# Nanobody variants against ATP synthase F1 subunit delta

The target was ATP synthase F1 subunit delta from Akkermansiaceae.

Target sequence: MKISKEVQAQARRLMRLCIGADGLMDESIVRQVADKIAADKPRNYLALLTAFTELVRLECAAHTATITSAVPLTEAEQAAIQAKLNARQAGLNYEWQVDSSLIAGLTVKVGDNVTDASVRTRIEQLTKTL

Starting nanobody, numbered sequentially along the chain: QVQLVESGGGLVRTGGSLRLSCAASGSTSGIYAIKWYRQAPGLQREWIATITNDGDTFYASSVEGRFTGSRENEETVYLYLNNLEPEDTAVYYCEVFSEATDRDYWGQGTQVTVSS

A model of the two together, with the target as the first chain:
Amino acid sequence: MKISKEVQAQARRLMRLCIGADGLMDESIVRQVADKIAADKPRNYLALLTAFTELVRLECAAHTATITSAVPLTEAEQAAIQAKLNARQAGLNYEWQVDSSLIAGLTVKVGDNVTDASVRTRIEQLTKTL
Amino acid sequence: QVQLVESGGGLVRTGGSLRLSCAASGSTSGIYAIKWYRQAPGLQREWIATITNDGDTFYASSVEGRFTGSRENEETVYLYLNNLEPEDTAVYYCEVFSEATDRDYWGQGTQVTVSS
């Protein structure tokens, strides 16, 4: 389905309505907006719902931290990582993954930002010594 | 620049009603909705209602069924507060986002106090 610039602009305005004073998406507003579009069926409402749903998905992803480690992390290790990331960004949800192909360390992804703390990256940082 | 002025706050008894208004002035092109928030002492601001330029209304679950928003014209909206309880005591603010300036604008607030 092709989505016009007009429908995209409308979807962005609706998404803006869903952002609270704290800068976080309010799920109850999102649900009401989606329900209203589906009930009223304005011109091109299927394209509008598609565009709006994608914006909601992106906003959720921007506030989801995915931590990938070579082995499962203990609860204490998870709590330590959460404490560090929460200090940098409020409102995060966490997903924990295991990827045995990692040599060591972990990868942190929040939205499109990826921090690689693998052994290779640490060696490169040390060779660039202060 | 956008200026917002709330009015209509005051002191009422439990079960009472008030009508708040929010008037926008200045460069209001690019504004597509007016939101209502409230903030009780020591708490974070809470979104309570949104009134769009098309007259659509959306409400937080905490006020749904008791509060009703309406649009008088392009620059002015009302928020009818019914069946007020002491927990509704707060400063009530309106807020807009302007696409023309890419900025949020807030009013200074109007105090609502609900006595037992």

All structures and binding changes described here were predicted by computation, and none was measured.

## CDR2 and CDR3 at target Arg16 and Leu17

T52D/F97G against the starting design, the first reference, gave a large predicted advantage to the reference. Thr52 in CDR2 had only grazed target Leu17, while Phe97 in CDR3 had rested against target Arg16. The variant could not be placed reliably on the target. Either a carboxylate beside a leucine or the loss of the ring could have been costly, and the two effects could not be separated.

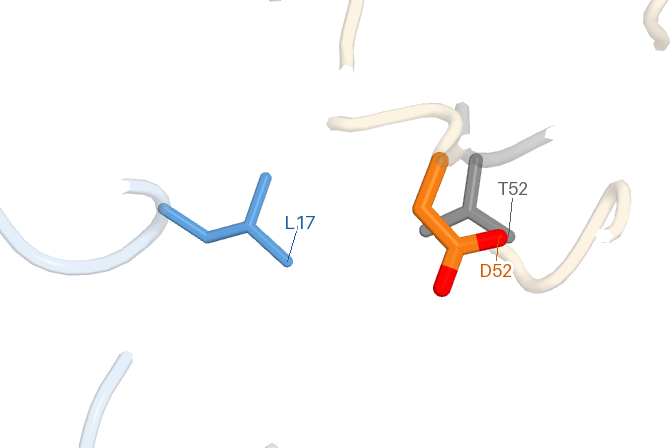
T52D beside target Leu17, with the old side chain in gray, the new one in orange and the target in blue. Each close-up shows one of several predicted models, with close polar atoms joined by dashes; the text counts only contacts that most of the models share.

Given T50A/F97Y, the model expected improved binding, and this variant became the reference. Ala50 in CDR2 brushed target Leu17 as the threonine had, and Tyr97 kept a ring against target Arg16, a good partner for the flat guanidinium group. Elsewhere, binder Tyr32 moved its hydrogen bond from target Arg13 to Gln10, and binder Lys35 lost its bond to the target's Arg16 backbone. Neither substitution could be credited alone.

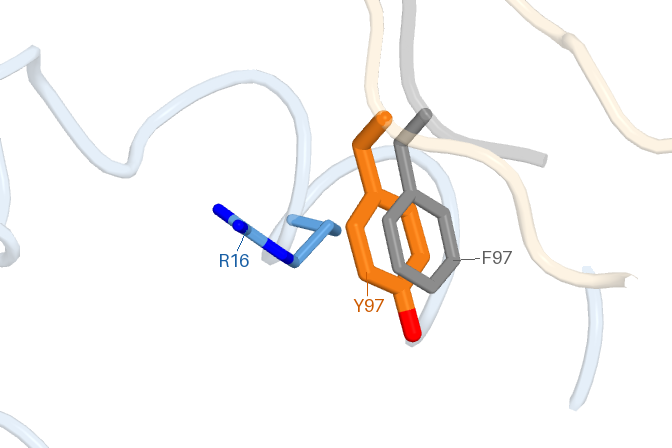
F97Y beside target Arg16.

## CDR1 along the target's Gln10 to Ile19 stretch

As a result of Y32P/Y59W, predicted affinity was lost. Tyr32 in CDR1 had lain across target Arg13 and Leu14 while hydrogen bonding to Gln10, whereas proline made no lasting contact. In CDR2, the backbone of Tyr59 had bonded to target Gln32, which Trp59 merely skimmed. Both sites gave something up, so either could have contributed.

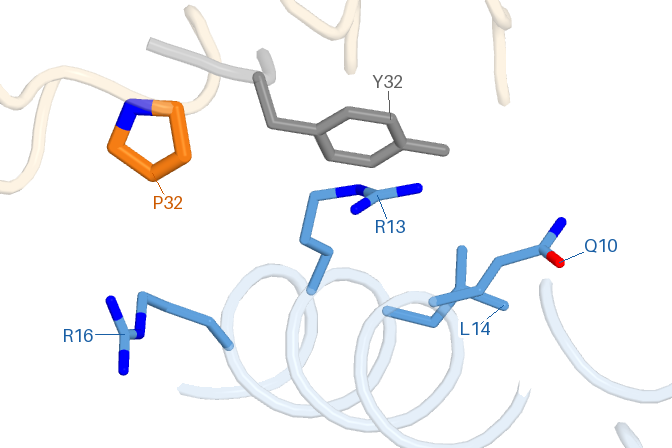
Y32P with target Gln10, Arg13, Leu14 and Arg16.

The binder was next modified by Y32V alone, and its computed affinity fell. Valine retained none of the tyrosine's steady contacts with target Gln10, Arg13 and Leu14. It was hydrophobic, but probably lacked the reach and broad face needed to cover this patch.

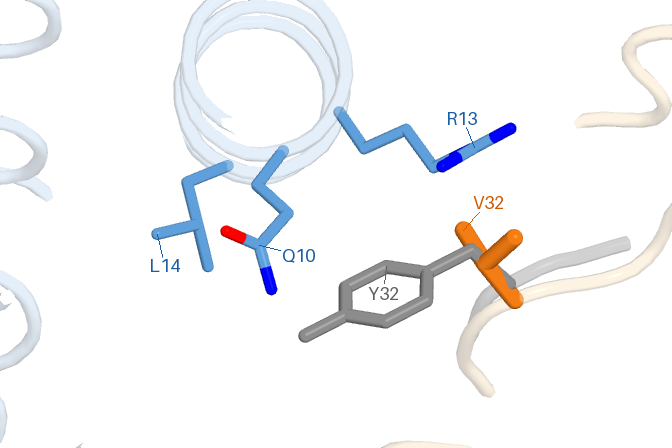
Y32V with target Gln10, Arg13 and Leu14.

In the K35L variant, the modelled interaction was greatly weakened. Lys35 in CDR1 had leaned on target Leu17 and donated hydrogen bonds to the backbone of Leu17 and Ile19. Leucine kept the packing but had no donor in its side chain. Binder Tyr32 also switched its hydrogen bond from target Gln10 back to Arg13, and a salt bridge between binder Asp104 and target Arg16 disappeared.

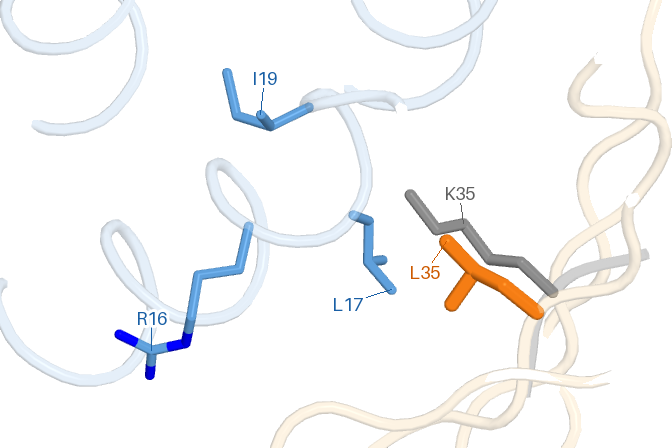
K35L with target Arg16, Leu17 and Ile19.

K35I against the reference gave the predicted advantage to the variant, which became the new reference. Like leucine, isoleucine sat against target Leu17 and gave up the lysine's hydrogen bonds, along with the bond to target Gln10 and the bridge to Arg16. Those losses alone therefore could not explain the leucine result. This time the binder shifted on the target: framework Trp47 gained a hydrogen bond to the target's Leu17 backbone, and framework Trp106 left target Ala21. Side-chain shape seemed to matter, with the beta-branched isomer perhaps favoring a better seating.

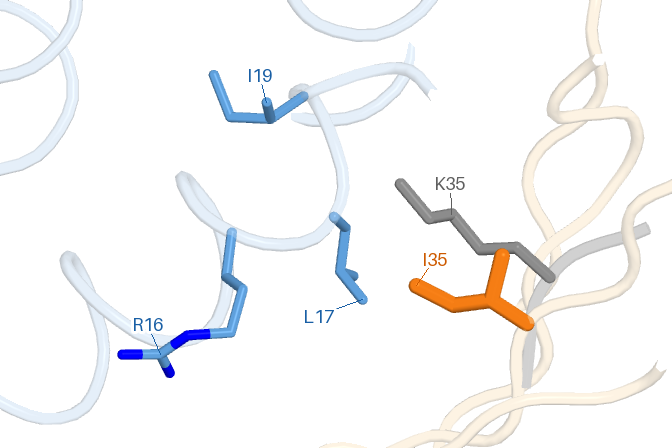
K35I with target Arg16, Leu17 and Ile19.

## CDR2 near target Leu17 and Lys36

Given A50T/S98D, the model expected sharply diminished binding. The restored Thr50 pressed against target Leu17, which alanine had only brushed, while position 98 in CDR3 had no stable target contact as serine or aspartate. Binder Trp47 lost its bond to the target's Leu17 backbone, and binder Phe58 lost its packing on that residue. Binder Asp104 and Trp106 regained target Arg16 and Ala21, respectively, suggesting that the pair had partly undone the shift.

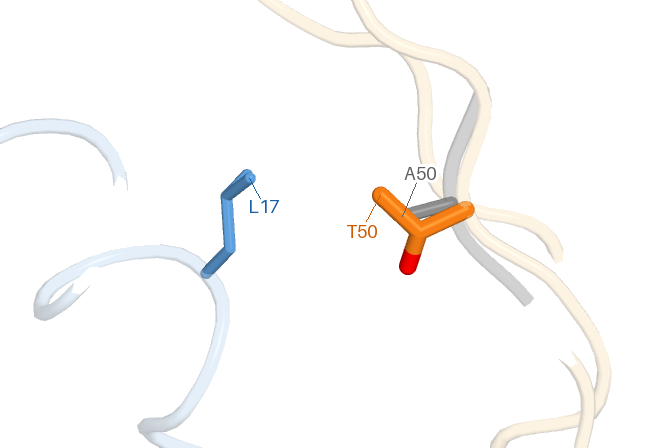
A50T beside target Leu17.

As a result of D56E, a great deal of predicted affinity was lost. Asp56 in CDR2 had formed a salt bridge with target Lys36 despite lying near the negative charge of target Asp40. Glutamate still touched the lysine and stayed near that charge, but no longer made the bridge. The extra methylene apparently misplaced the carboxylate, and a new hydrogen bond from binder Tyr97 to target Arg16 did not compensate.

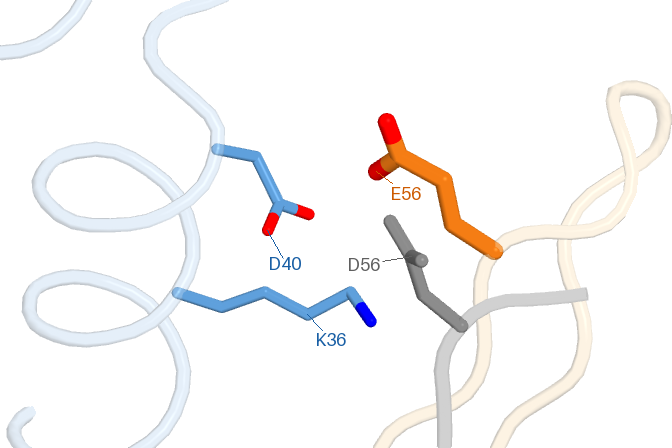
D56E with target Lys36 and Asp40.

## The loops facing target Arg13, Arg16, Gln32 and Lys36

When the binder was modified by Y32D/Y97F, its expected affinity fell steeply. In the reference, Tyr32 now lay against target Arg13 and hydrogen bonded to it, while binder Tyr97 covered target Arg16. No trustworthy bound arrangement emerged for the variant. An aspartate near an arginine might have looked attractive, but charge apparently did not replace the ring, although the missing hydroxyl at binder position 97 could also have contributed.

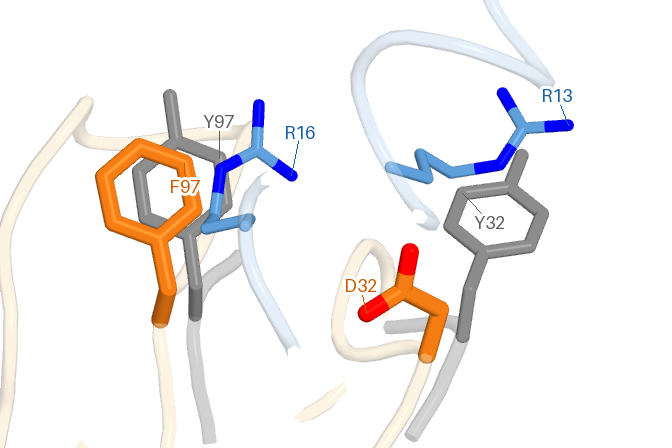
Y32D/Y97F with target Arg13 and Arg16.

In the Y32F/Y59R variant, the predicted interaction was roughly preserved, and the reference stayed as it was. Phe32 lacked the hydrogen bond to target Arg13 but spread across target Gln10, Arg13, Leu14 and Leu17. Binder Arg59 kept the backbone bond to target Gln32. This suggested that the ring at position 32 mattered more than its hydroxyl, though opposing effects of the two substitutions could have cancelled.

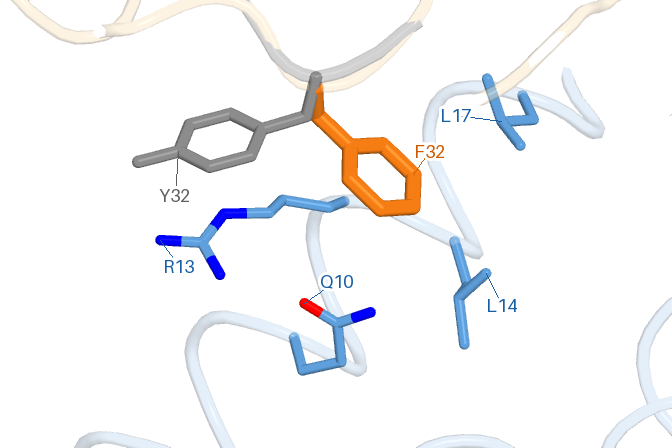
Y32F with target Gln10, Arg13, Leu14 and Leu17.

Y32N/D56L against the reference left the reference far ahead in computed binding. The substitutions removed both the ring that had covered target Arg13 and the carboxylate that had paired with target Lys36. The model found no convincing placement, plausibly because separate parts of the interface had lost their support together.

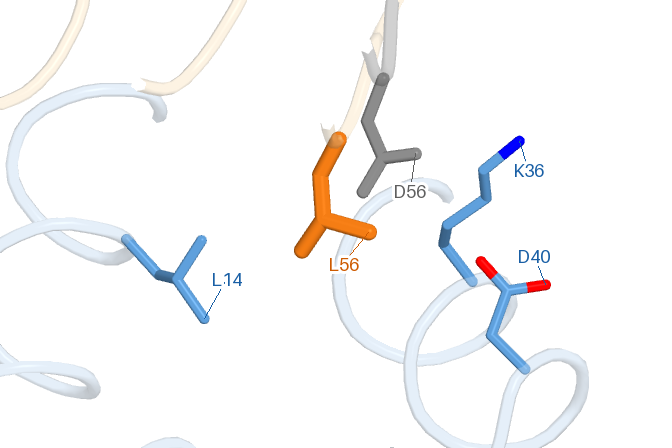
D56L with target Leu14, Lys36 and Asp40.

Given Y97D, the model expected diminished binding. Asp97 did form a salt bridge with target Arg16, but the tyrosine's packing was gone, and binder Glu99 lost its own bridge to target Arg13. In effect, one ion pair had been traded for another at the price of an aromatic surface, which probably explained the net loss.

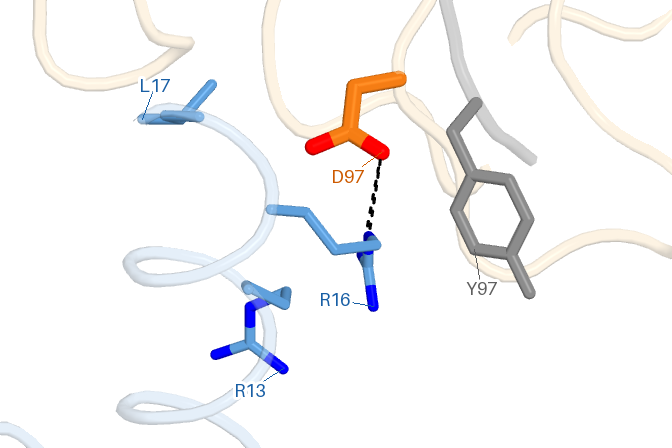
Y97D with target Arg13, Arg16 and Leu17.

As a result of Y32S, much of the modelled affinity was lost. Serine offered a hydroxyl, as tyrosine had, but held it close to the backbone and had no ring to lay against target Arg13. The complex was too uncertain for new contacts to be read, but a hydroxyl alone seemed insufficient.

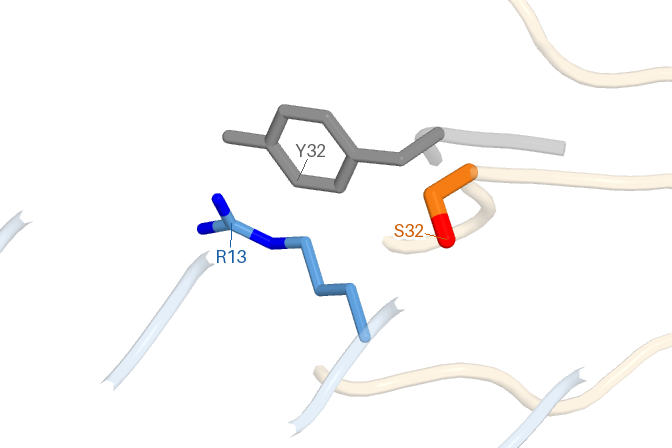
Y32S beside target Arg13.

The binder was then modified by Y97Q, and its predicted affinity fell sharply. Where tyrosine had rested on target Arg16, glutamine made only glancing contact with Arg16 and Leu17. Binder Tyr32 picked up a hydrogen bond to target Arg16, but binder Ile35 came away from target Leu17. As with aspartate, replacing the ring disturbed a neighboring contact, suggesting that it helped organize the surrounding interface.

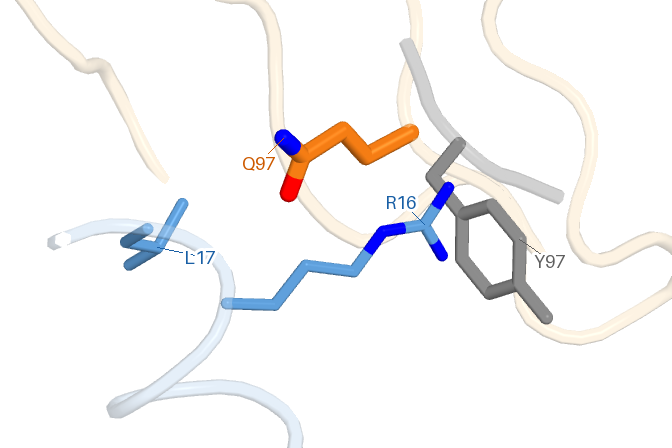
Y97Q with target Arg16 and Leu17.

In the Y59F variant, the computed interaction was weakened. The hydrogen bond to target Gln32 came from the binder's backbone and survived removal of the hydroxyl, so the contacts did not explain the loss.

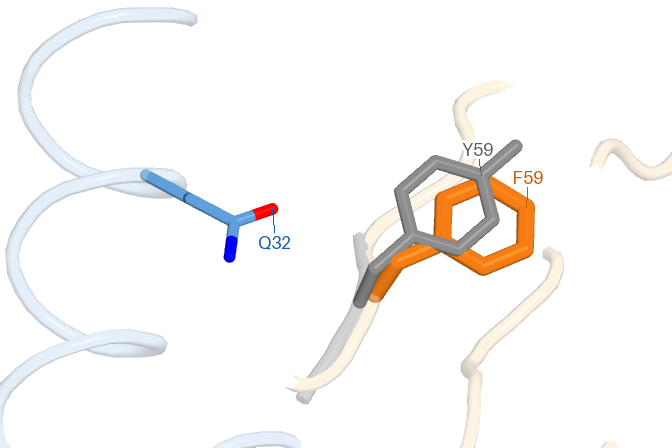
Y59F beside target Gln32.

## Binder positions 32 and 98

Y32L against the reference gave a large predicted advantage to the reference. The tyrosine's ring and hydrogen bond had engaged target Arg13, and with leucine the binder found no dependable position. Even a sizeable aliphatic side chain thus seemed a poor stand-in for a flat aromatic face beside this arginine.

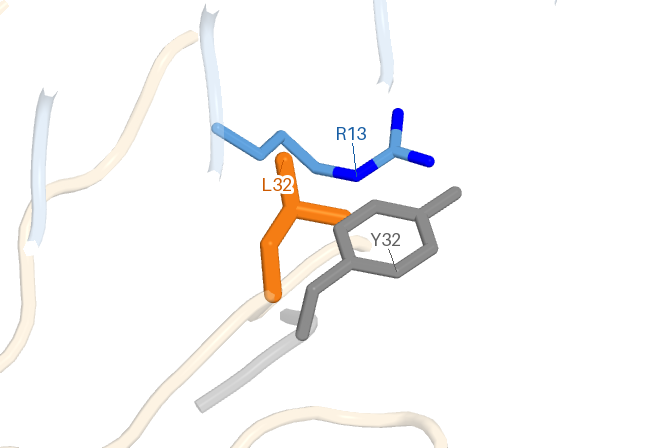
Y32L beside target Arg13.

Given S98D alone, the model expected improved binding, and the variant became the reference. Neither serine nor aspartate touched the target consistently, so direct contacts offered no explanation. The added negative charge may have complemented the target's arginines from a distance, or it may have influenced the shape of CDR3. Because A50T/S98D had fared far worse from the same reference, the comparison pointed to Thr50 as the liability in that pair, perhaps through crowding at target Leu17.

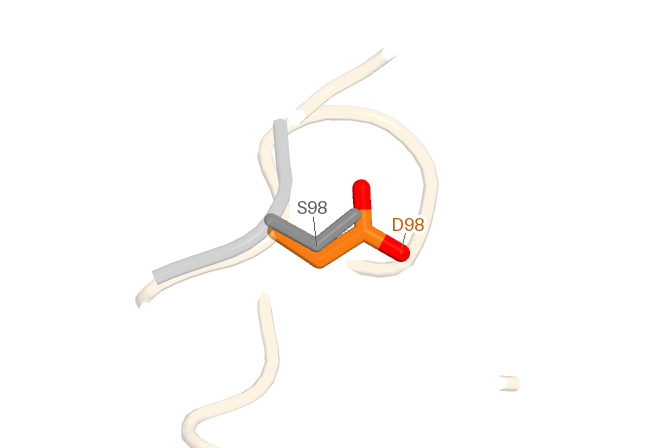
S98D, with no target residue close enough to be drawn.

As a result of Y32Q, predicted affinity dropped far below that of the new reference. Glutamine could in principle hydrogen bond to target Arg13, as the tyrosine had, but the model settled on no reliable complex. The missing aromatic surface was again the likely cause.

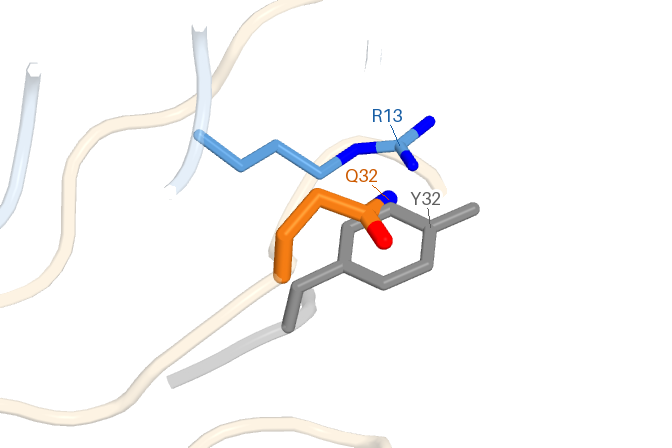
Y32Q beside target Arg13.

## The whole interface

The best design carried K35I/T50A/F97Y/S98D. It was predicted to bind far better than the starting nanobody, and its interface was modelled with moderate confidence.

Final sequence: QVQLVESGGGLVRTGGSLRLSCAASGSTSGIYAIIWYRQAPGLQREWIAAITNDGDTFYASSVEGRFTGSRENEETVYLYLNNLEPEDTAVYYCEVYDEATDRDYWGQGTQVTVSS

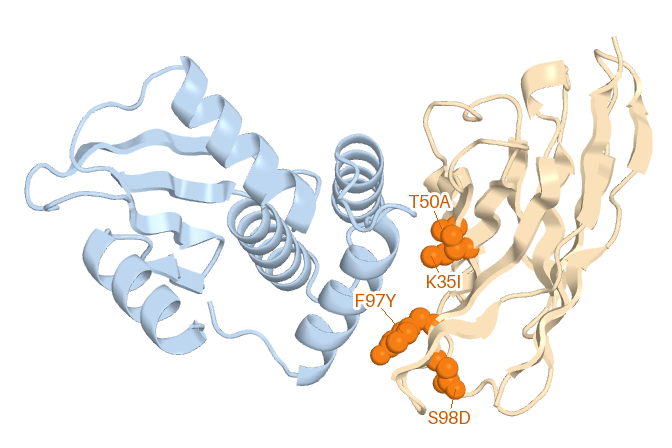
The final complex, with the target in pale blue, the binder in pale orange and the side chains that differ from the start as orange spheres.

The predictions favored aromatic rings against the target's arginines, with binder Tyr32 on Arg13 and binder Tyr97 on Arg16, supported by a salt bridge from binder Glu99 to target Arg13. Phenylalanine appeared tolerable at position 32, though it was tried only alongside Y59R. Every variant that put a nonaromatic residue at 32 or 97 fared worse, even when it offered a complementary charge.

Around target Leu17, the model preferred isoleucine at binder position 35 and a small alanine at 50. In that arrangement, binder Trp47 bonded to the target's Leu17 backbone and lay against Gly20 and Ile29, binder Tyr37 met target Ala21, and binder Phe58 spanned target Leu17, Gln32, Val33 and Lys36. Those three aromatics were never substituted, so their importance could only be inferred from their contacts.

At target Lys36, the predictions favored the short carboxylate of binder Asp56. They also preferred tyrosine to phenylalanine at binder position 59, whose backbone held target Gln32, and aspartate to serine at 98, outside the contact surface. Besides removing the rings at 32 and 97, the changes to avoid included several that looked conservative: leucine in place of Ile35, threonine in place of Ala50 and glutamate in place of Asp56.